The target is UPF0102 protein ET33_20190, from Paenibacillaceae.

Target sequence: MEERCPMKETRLSRKELGALGEVAAADHLQEQGLKLRARNWRCRTGEIDLIAEDHEILVFIEVRTRSIGGTFGTPQESVNARKQRQVMETAQVYMHMQRLQDKQVRFDVISIQTDPTGAVQELEYIRNAF

Starting minibinder: MKKKTKKEKIKEIKKKLKDNKENFEAMLGFYSYLILYLIKKGNEKALKRMIKEFLERKEMYQKKYEKILEELKKV

Here is the predicted structure of the unmutated complex.
Amino acid sequence: MEERCPMKETRLSRKELGALGEVAAADHLQEQGLKLRARNWRCRTGEIDLIAEDHEILVFIEVRTRSIGGTFGTPQESVNARKQRQVMETAQVYMHMQRLQDKQVRFDVISIQTDPTGAVQELEYIRNAF
Amino acid sequence: MKKKTKKEKIKEIKKKLKDNKENFEAMLGFYSYLILYLIKKGNEKALKRMIKEFLERKEMYQKKYEKILEELKKV
Repeated sequence: MEERCPMKETRLSRKELGALGEVAAADHLQEQGLKLRARNWRCRTGEIDLIAEDHEILVFIEVRTRSIGGTFGTPQESVNARKQRQVMETAQVYMHMQRLQDKQVRFDVISIQTDPTGAVQELEYIRNAF
Repeated sequence: MKKKTKKEKIKEIKKKLKDNKENFEAMLGFYSYLILYLIKKGNEKALKRMIKEFLERKEMYQKKYEKILEELKKV
């Protein structure tokens, strides 16, 4: 006999899933030895989910959180590609405002798969993703 | 898992080409800004490193483009 846990098993919105994924990604980065500089850094060109330092490298991280059922090669890849462009443009603003233009840079992706309730089932960290 | 039609595959390939082009242009703008800044500051060590990073990333986008064209050949 299965009980649906109604009070905390409400299906999470896409934004709620994204927020859970960003927390999991931040924890993973710290486990990997990176030091966080910022979360959800925003300017007019967009938002960067996580910004961190890997030794002397400034790393801009896009967090992709999906519930089970995602498909390979879908139109959502094109949305991700536009997000990659947005991240790069926003990183330029960040580096300008923080006076970090002489730092080596890297653009990473953390891909997280959850069930509909937000439980993390898989996390993949892809260094130098774009 | 449904099979995609030839028309659907071509539509996906066109989108991949457009996305790769736009992402390359953003990457070019990003590194052009940093390189011009480093030239102005005279920071030769960072400039040499930044040029190498740009060239490596450029190759990454070129390989993506070539992979997309190989997909088109199979359609």

All structures and binding effects described here are computed predictions, not laboratory measurements.

## Step 1

What happens when the binder's first helix takes K15N and A26K?

The pair is predicted to bind far worse, so the starting design remains the running best. K15 rests against target S78 and A26 against target R85, but the variant cannot be placed reliably. A lysine at 26 may crowd and repel that arginine, though neither mutation is tested alone.

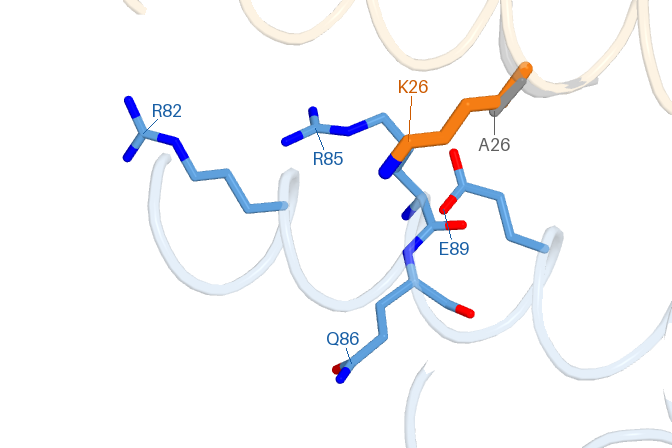
A26K overlaid on the earlier pose near target R82, R85, Q86 and E89, with the old side chain gray, the new orange and target residues blue. Dashes in these pictures mark polar contacts in a single prediction; some don't hold up in repeat predictions, and the text doesn't count them.

## Step 2

How do N23M and R57L, one on each helix, fare?

The calculation strongly disfavors them, and both are dropped. N23 touches target A81, while R57 lies against target F107 and hydrogen-bonds to the F130 backbone. No dependable binding pose emerges for the variant. Leucine cannot donate that hydrogen bond, which may be part of the cost.

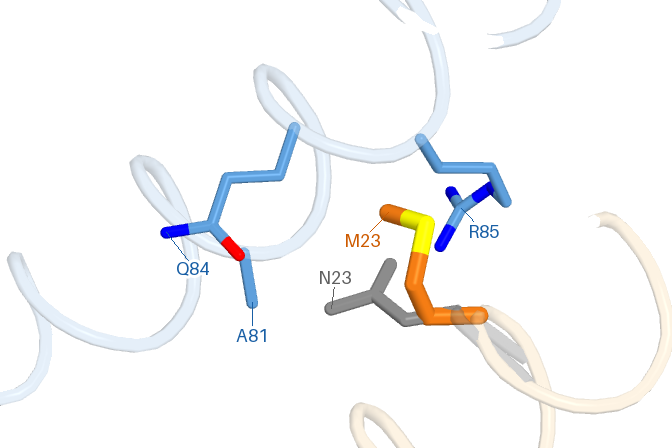
N23M overlaid on the earlier pose, with target A81, Q84 and R85.

## Step 3

What comes of removing two hydroxyls from helix 1 with Y31F and Y37F?

This design is predicted to bind better and becomes the running best. Y31 only grazes target V105, whereas F31 packs against it, plausibly a better match for a nonpolar valine. Position 37 keeps its contact with target Q101, and binder R49 loses its packing against target Q104. The gain belongs to the pair.

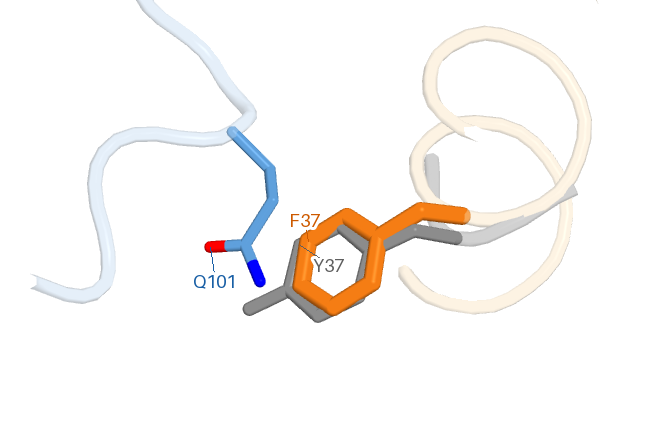
Y37F beside target Q101.

## Step 4

What do K16R and F37T do on the same helix?

They are computed to be unfavorable and are not kept. K16 brushes target E77, while R16 finds no lasting partner. T37 still meets target Q101, but a small, branched threonine probably covers it less well than a ring and is less suited to a helix.

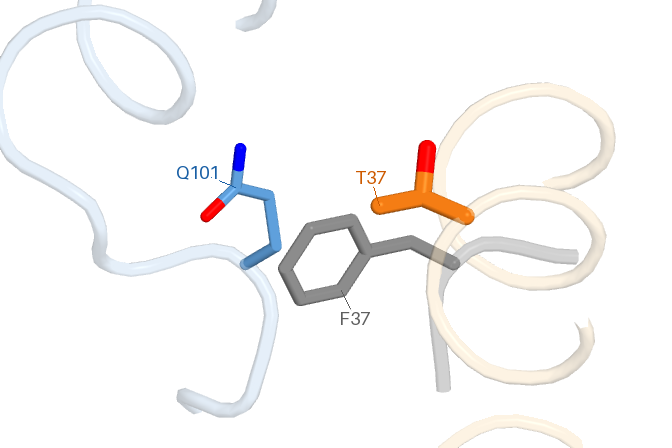
F37T beside target Q101.

## Step 5

What does R57N do by itself in helix 2?

It is predicted to bind far worse, so arginine stays. In the running best, R57 leans on target F130 and hydrogen-bonds to its backbone; with asparagine, the binder's placement becomes uncertain. Asparagine can also donate hydrogen bonds, but is probably too short to make this one.

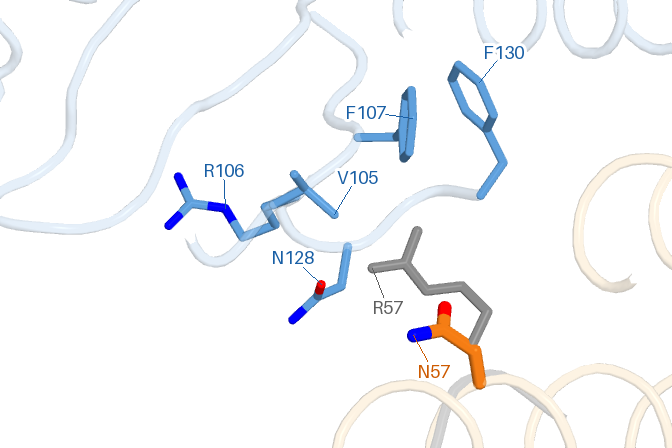
R57N overlaid on the earlier pose, with target V105, R106, F107, N128 and F130.

## Step 6

How does the binder respond to the aromatic mutations F37W and R57Y?

The result is computed to be highly unfavorable and is discarded. F37 contacts target Q101 and R57 holds the target's F130 backbone, but the variant gives no trustworthy pose for comparison. A rigid tyrosine may be unable to mimic arginine, and the tryptophan's share is unknown.

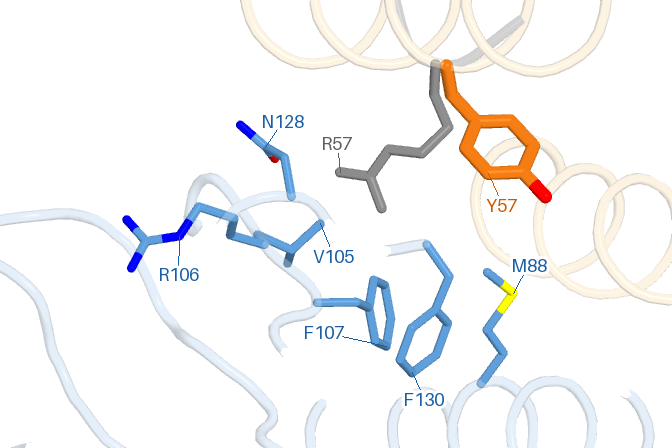
R57Y overlaid on the earlier pose, with target M88, V105, R106, F107, N128 and F130.

## Step 7

What about F24V in helix 1 with M60F in helix 2?

The calculation disfavors the pair, leaving the running best unchanged. Neither residue at 24 makes steady contact with the target. M60 packs against target F130, whereas F60 only skims N128, A129 and F130. Binder R49 regains target Q104, but binder E22 loses its packing and salt bridge with target R85. Either mutation could be behind these shifts.

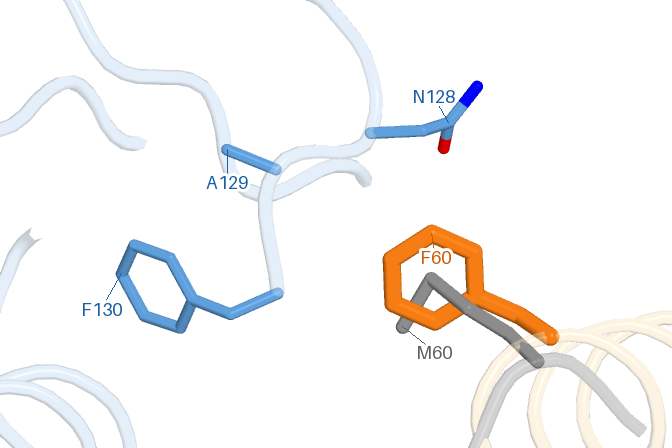
M60F with target N128, A129 and F130.

## Step 8

What if N23D adds a negative charge to helix 1?

Predicted binding is far worse, and N23 is retained. Here the asparagine touches target A81 and hydrogen-bonds to Q84 and R85; the aspartate variant has no reliable pose. Although an acid might seem to suit a nearby arginine, the site appears to prefer a neutral amide, which can both donate and accept hydrogen bonds.

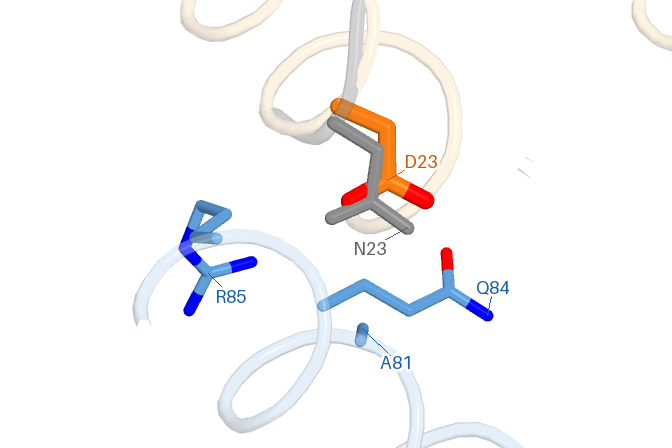
N23D overlaid on the earlier pose, with target A81, Q84 and R85.

## Step 9

How does D19P fare, one helical turn earlier?

It is strongly disfavored by the calculation and set aside. D19 touches target A81, P19 touches both S78 and A81, and binder R57 gains a hydrogen bond to target N128. These contacts do not explain the loss. Proline lacks a backbone NH and may distort the helix.

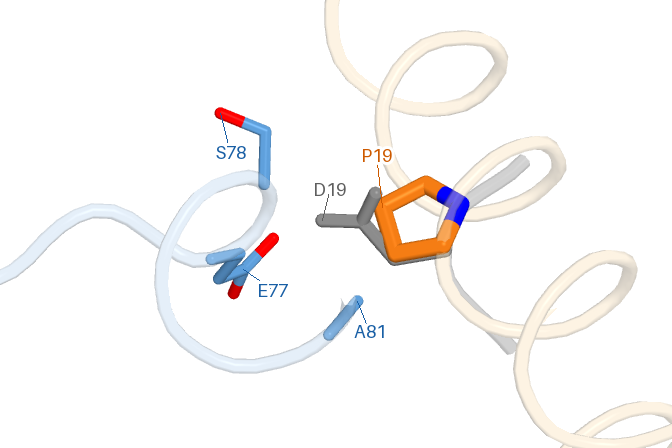
D19P with target E77, S78 and A81.

## Step 10

What follows from neutralizing a helix 2 glutamate with E53Q?

The mutation is computed to be favorable and joins the running best. E53 makes only glancing contact with target Q104 and V105, while Q53 packs against Q104 and hydrogen-bonds to the V105 backbone. Binder N23, F30 and R49 also gain packing against target R85, M88 and Q104, respectively. An uncharged amide is probably easier to seat against this backbone than a carboxylate.

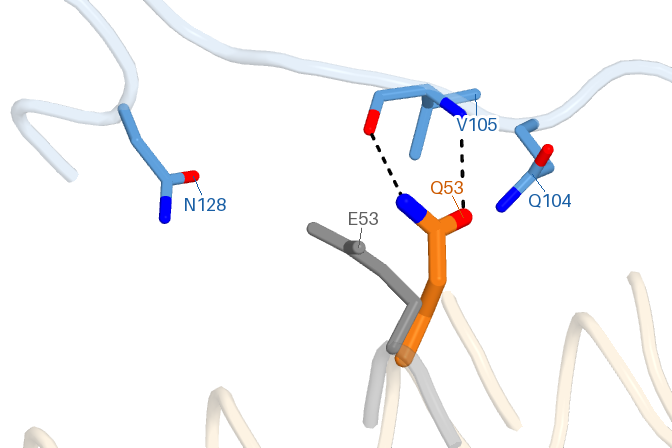
E53Q with target Q104, V105 and N128.

## Step 11

What happens when F30L in helix 1 accompanies M60F?

The calculation favors the combination, and both are carried forward. F30 touches target M88, A91, Q92, M95, V105 and F107; the smaller L30 keeps Q92 and F107. Target M88 now meets binder N23 and A26 instead of M27, and F60 packs against target F130 as methionine did.

The helices may settle differently around the leucine. Since M60F was also part of the disfavored pair in step 7, its value may depend on context, and neither mutation can take sole credit.

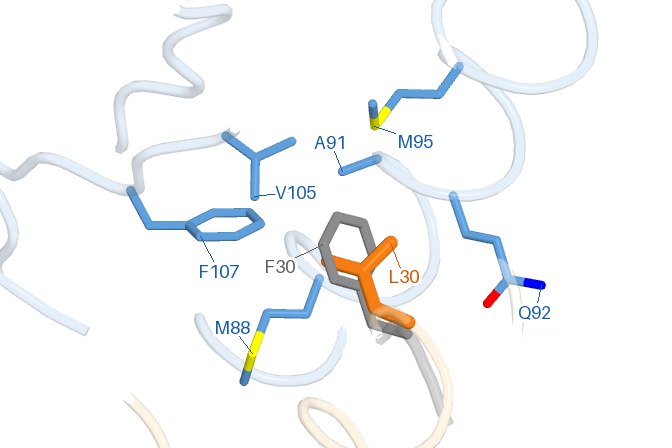
F30L with target M88, A91, Q92, M95, V105 and F107.

## Step 12

What does G29P do within helix 1?

This variant is predicted to bind worse, so glycine stays. Both residues only graze target Q92. Binder Q53 gains packing against target V105, but binder N23 and A26 lose target M88, perhaps because proline strains the helix that carries them.

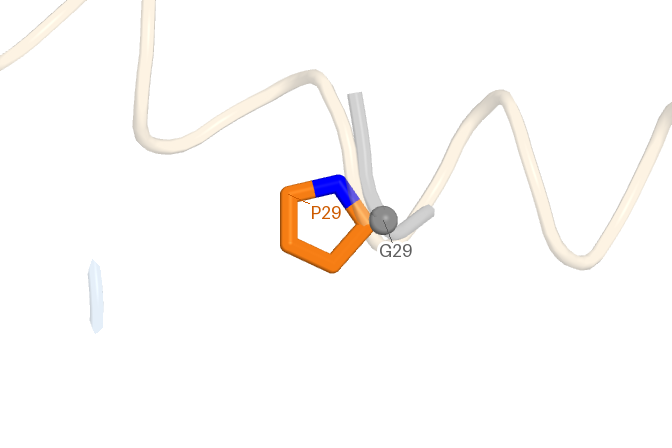
G29P, with no target residue near enough to draw.

## Step 13

How do N43D in the connecting loop and E44L in helix 2 fare?

Predicted binding is about the same, and neither is adopted. N43 lightly touches target D102, and D43 puts a like charge near it. Position 44 has no steady target contact either way. The expected repulsion may be softened by water at this edge of the interface.

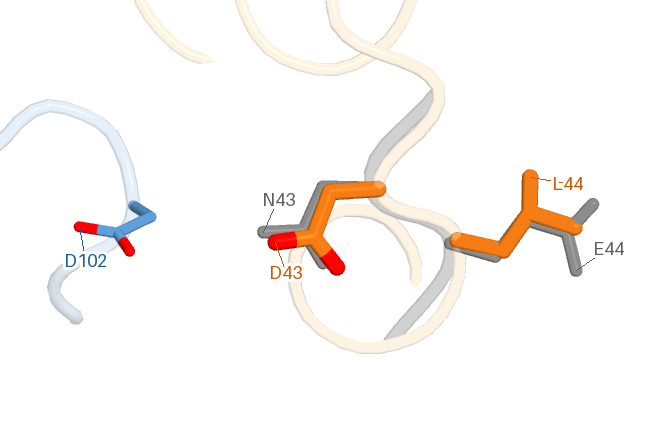
N43D and E44L with target D102.

## Step 14

What if L34Y places a ring on helix 1?

The mutation is computed to be very unfavorable, and leucine is kept. L34 nestles against target M95 and Q101, whereas the tyrosine variant cannot be positioned with confidence. The longer, polar-tipped ring probably does not fit that space.

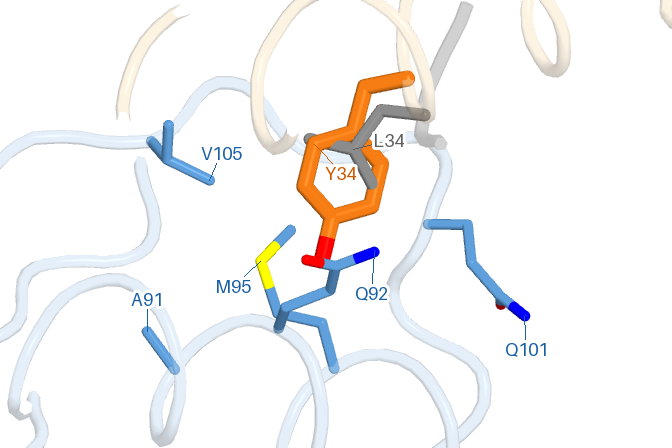
L34Y with target A91, Q92, M95, Q101 and V105.

## Step 15

What comes of moving a negative charge along helix 1 with D19H and N23E?

The pair is disfavored by the calculation and dropped. D19 hydrogen-bonds to target S78 and forms a salt bridge with R85; H19 merely rests on S78 and A81. N23 hydrogen-bonds to target R85 and the A81 backbone and packs against R85 and M88; E23 just touches A81. Binder E22 and Y33 also lose packing against target R85 and H96, respectively. The loss of the polar network is a likely cause.

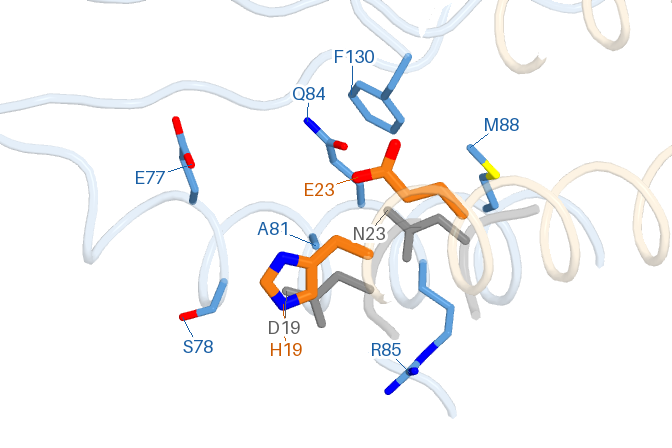
D19H and N23E with target E77, S78, A81, Q84, R85, M88 and F130.

## Step 16

What is the effect of E22K and Y33N, also on helix 1?

The calculation finds little difference, and the running best stands. K22 still lies against target R85, but like charges replace the salt bridge. Y33 spans target Q92, H96 and Q101, hydrogen-bonding to the last two, while N33 contacts and hydrogen-bonds to Q92 alone. Binder N23 loses target M88. The contacts do not readily explain why these losses are tolerated.

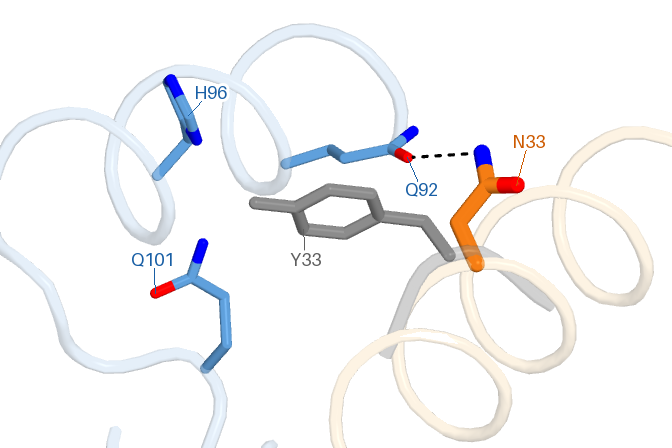
Y33N with target Q92, H96 and Q101.

## Step 17

What happens when Q53S and R57N shorten two helix 2 side chains?

The design is predicted to bind worse and is not retained. S53 hydrogen-bonds to target Q104 but gives up glutamine's bond to the V105 backbone. N57 only brushes target F130, losing arginine's bonds to N128 and the F130 backbone. As in step 5, reach seems to matter.

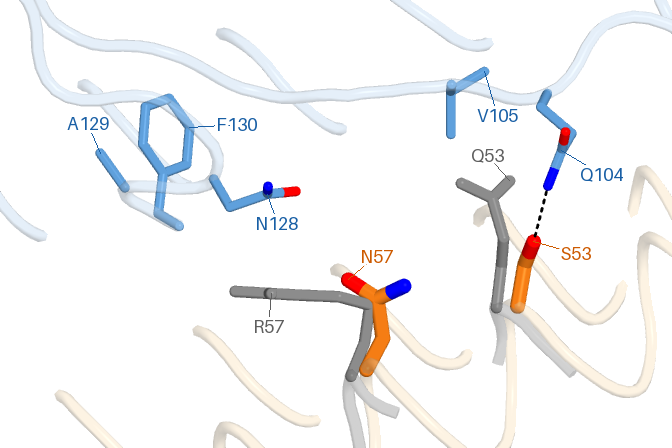
Q53S and R57N with target Q104, V105, N128, A129 and F130.

## Step 18

How does the reversal L30F fare alongside R57Q?

Computed binding is essentially unchanged, so L30 and R57 stay. F30 recovers target A91, M95 and V105, while binder N23 loses target M88. Q57 drops the hydrogen bond to target N128 but keeps the one to the F130 backbone. Glutamine may therefore be long enough here, although the two mutations could offset each other.

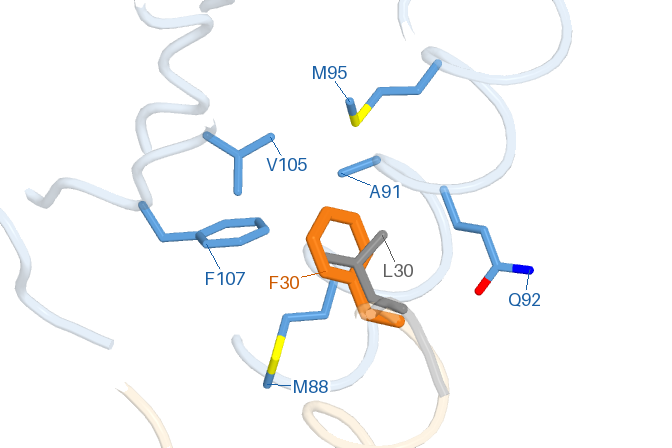
L30F with target M88, A91, Q92, M95, V105 and F107.

## The resulting design

Which design comes out best overall?

It is the one from step 11, carrying F30L, Y31F, Y37F, E53Q and M60F. It is predicted to bind far better than the start, and its interface is modelled with confidence.

Final sequence: MKKKTKKEKIKEIKKKLKDNKENFEAMLGLFSYLILFLIKKGNEKALKRMIKQFLERKEFYQKKYEKILEELKKV

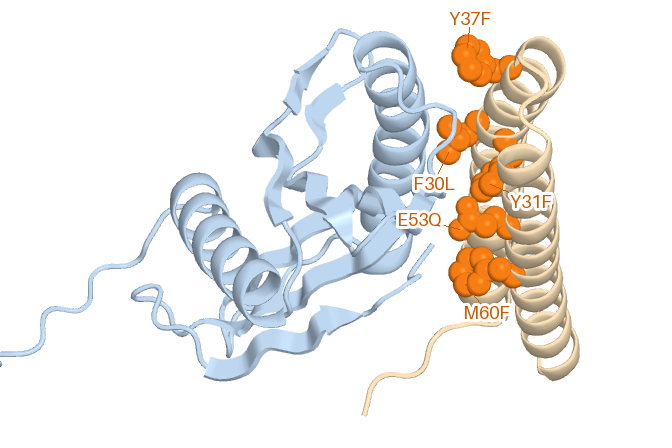
The final complex, with the target pale blue, the binder pale orange and side chains that differ from the start as orange spheres.

## What the target wants

What do the predictions favor in a binder?

On helix 1, they favor short polar side chains, D19 and a neutral N23, bonding to the target's S78, A81 and R85 patch, with a small A26 beside target R85 and M88. Farther along, they favor nonpolar packing: leucine or perhaps phenylalanine at 30 against target Q92 and F107, F31 against target V105, L34 against target M95 and Q101, and F37 against target Q101.

On helix 2, they favor hydrogen-bond donors long enough to reach the target's backbone: Q53 for V105, and arginine or possibly glutamine at 57 for F130. Binder F60 also packs against target F130. Binder positions 22, 33, 43 and 44 appear more tolerant, though each was changed only as part of a pair.

The predictions argue against proline at binder positions 19 and 29, an acid at 23, tyrosine at 34, and a side chain at 57 that cannot reach and hydrogen-bond to the target's backbone.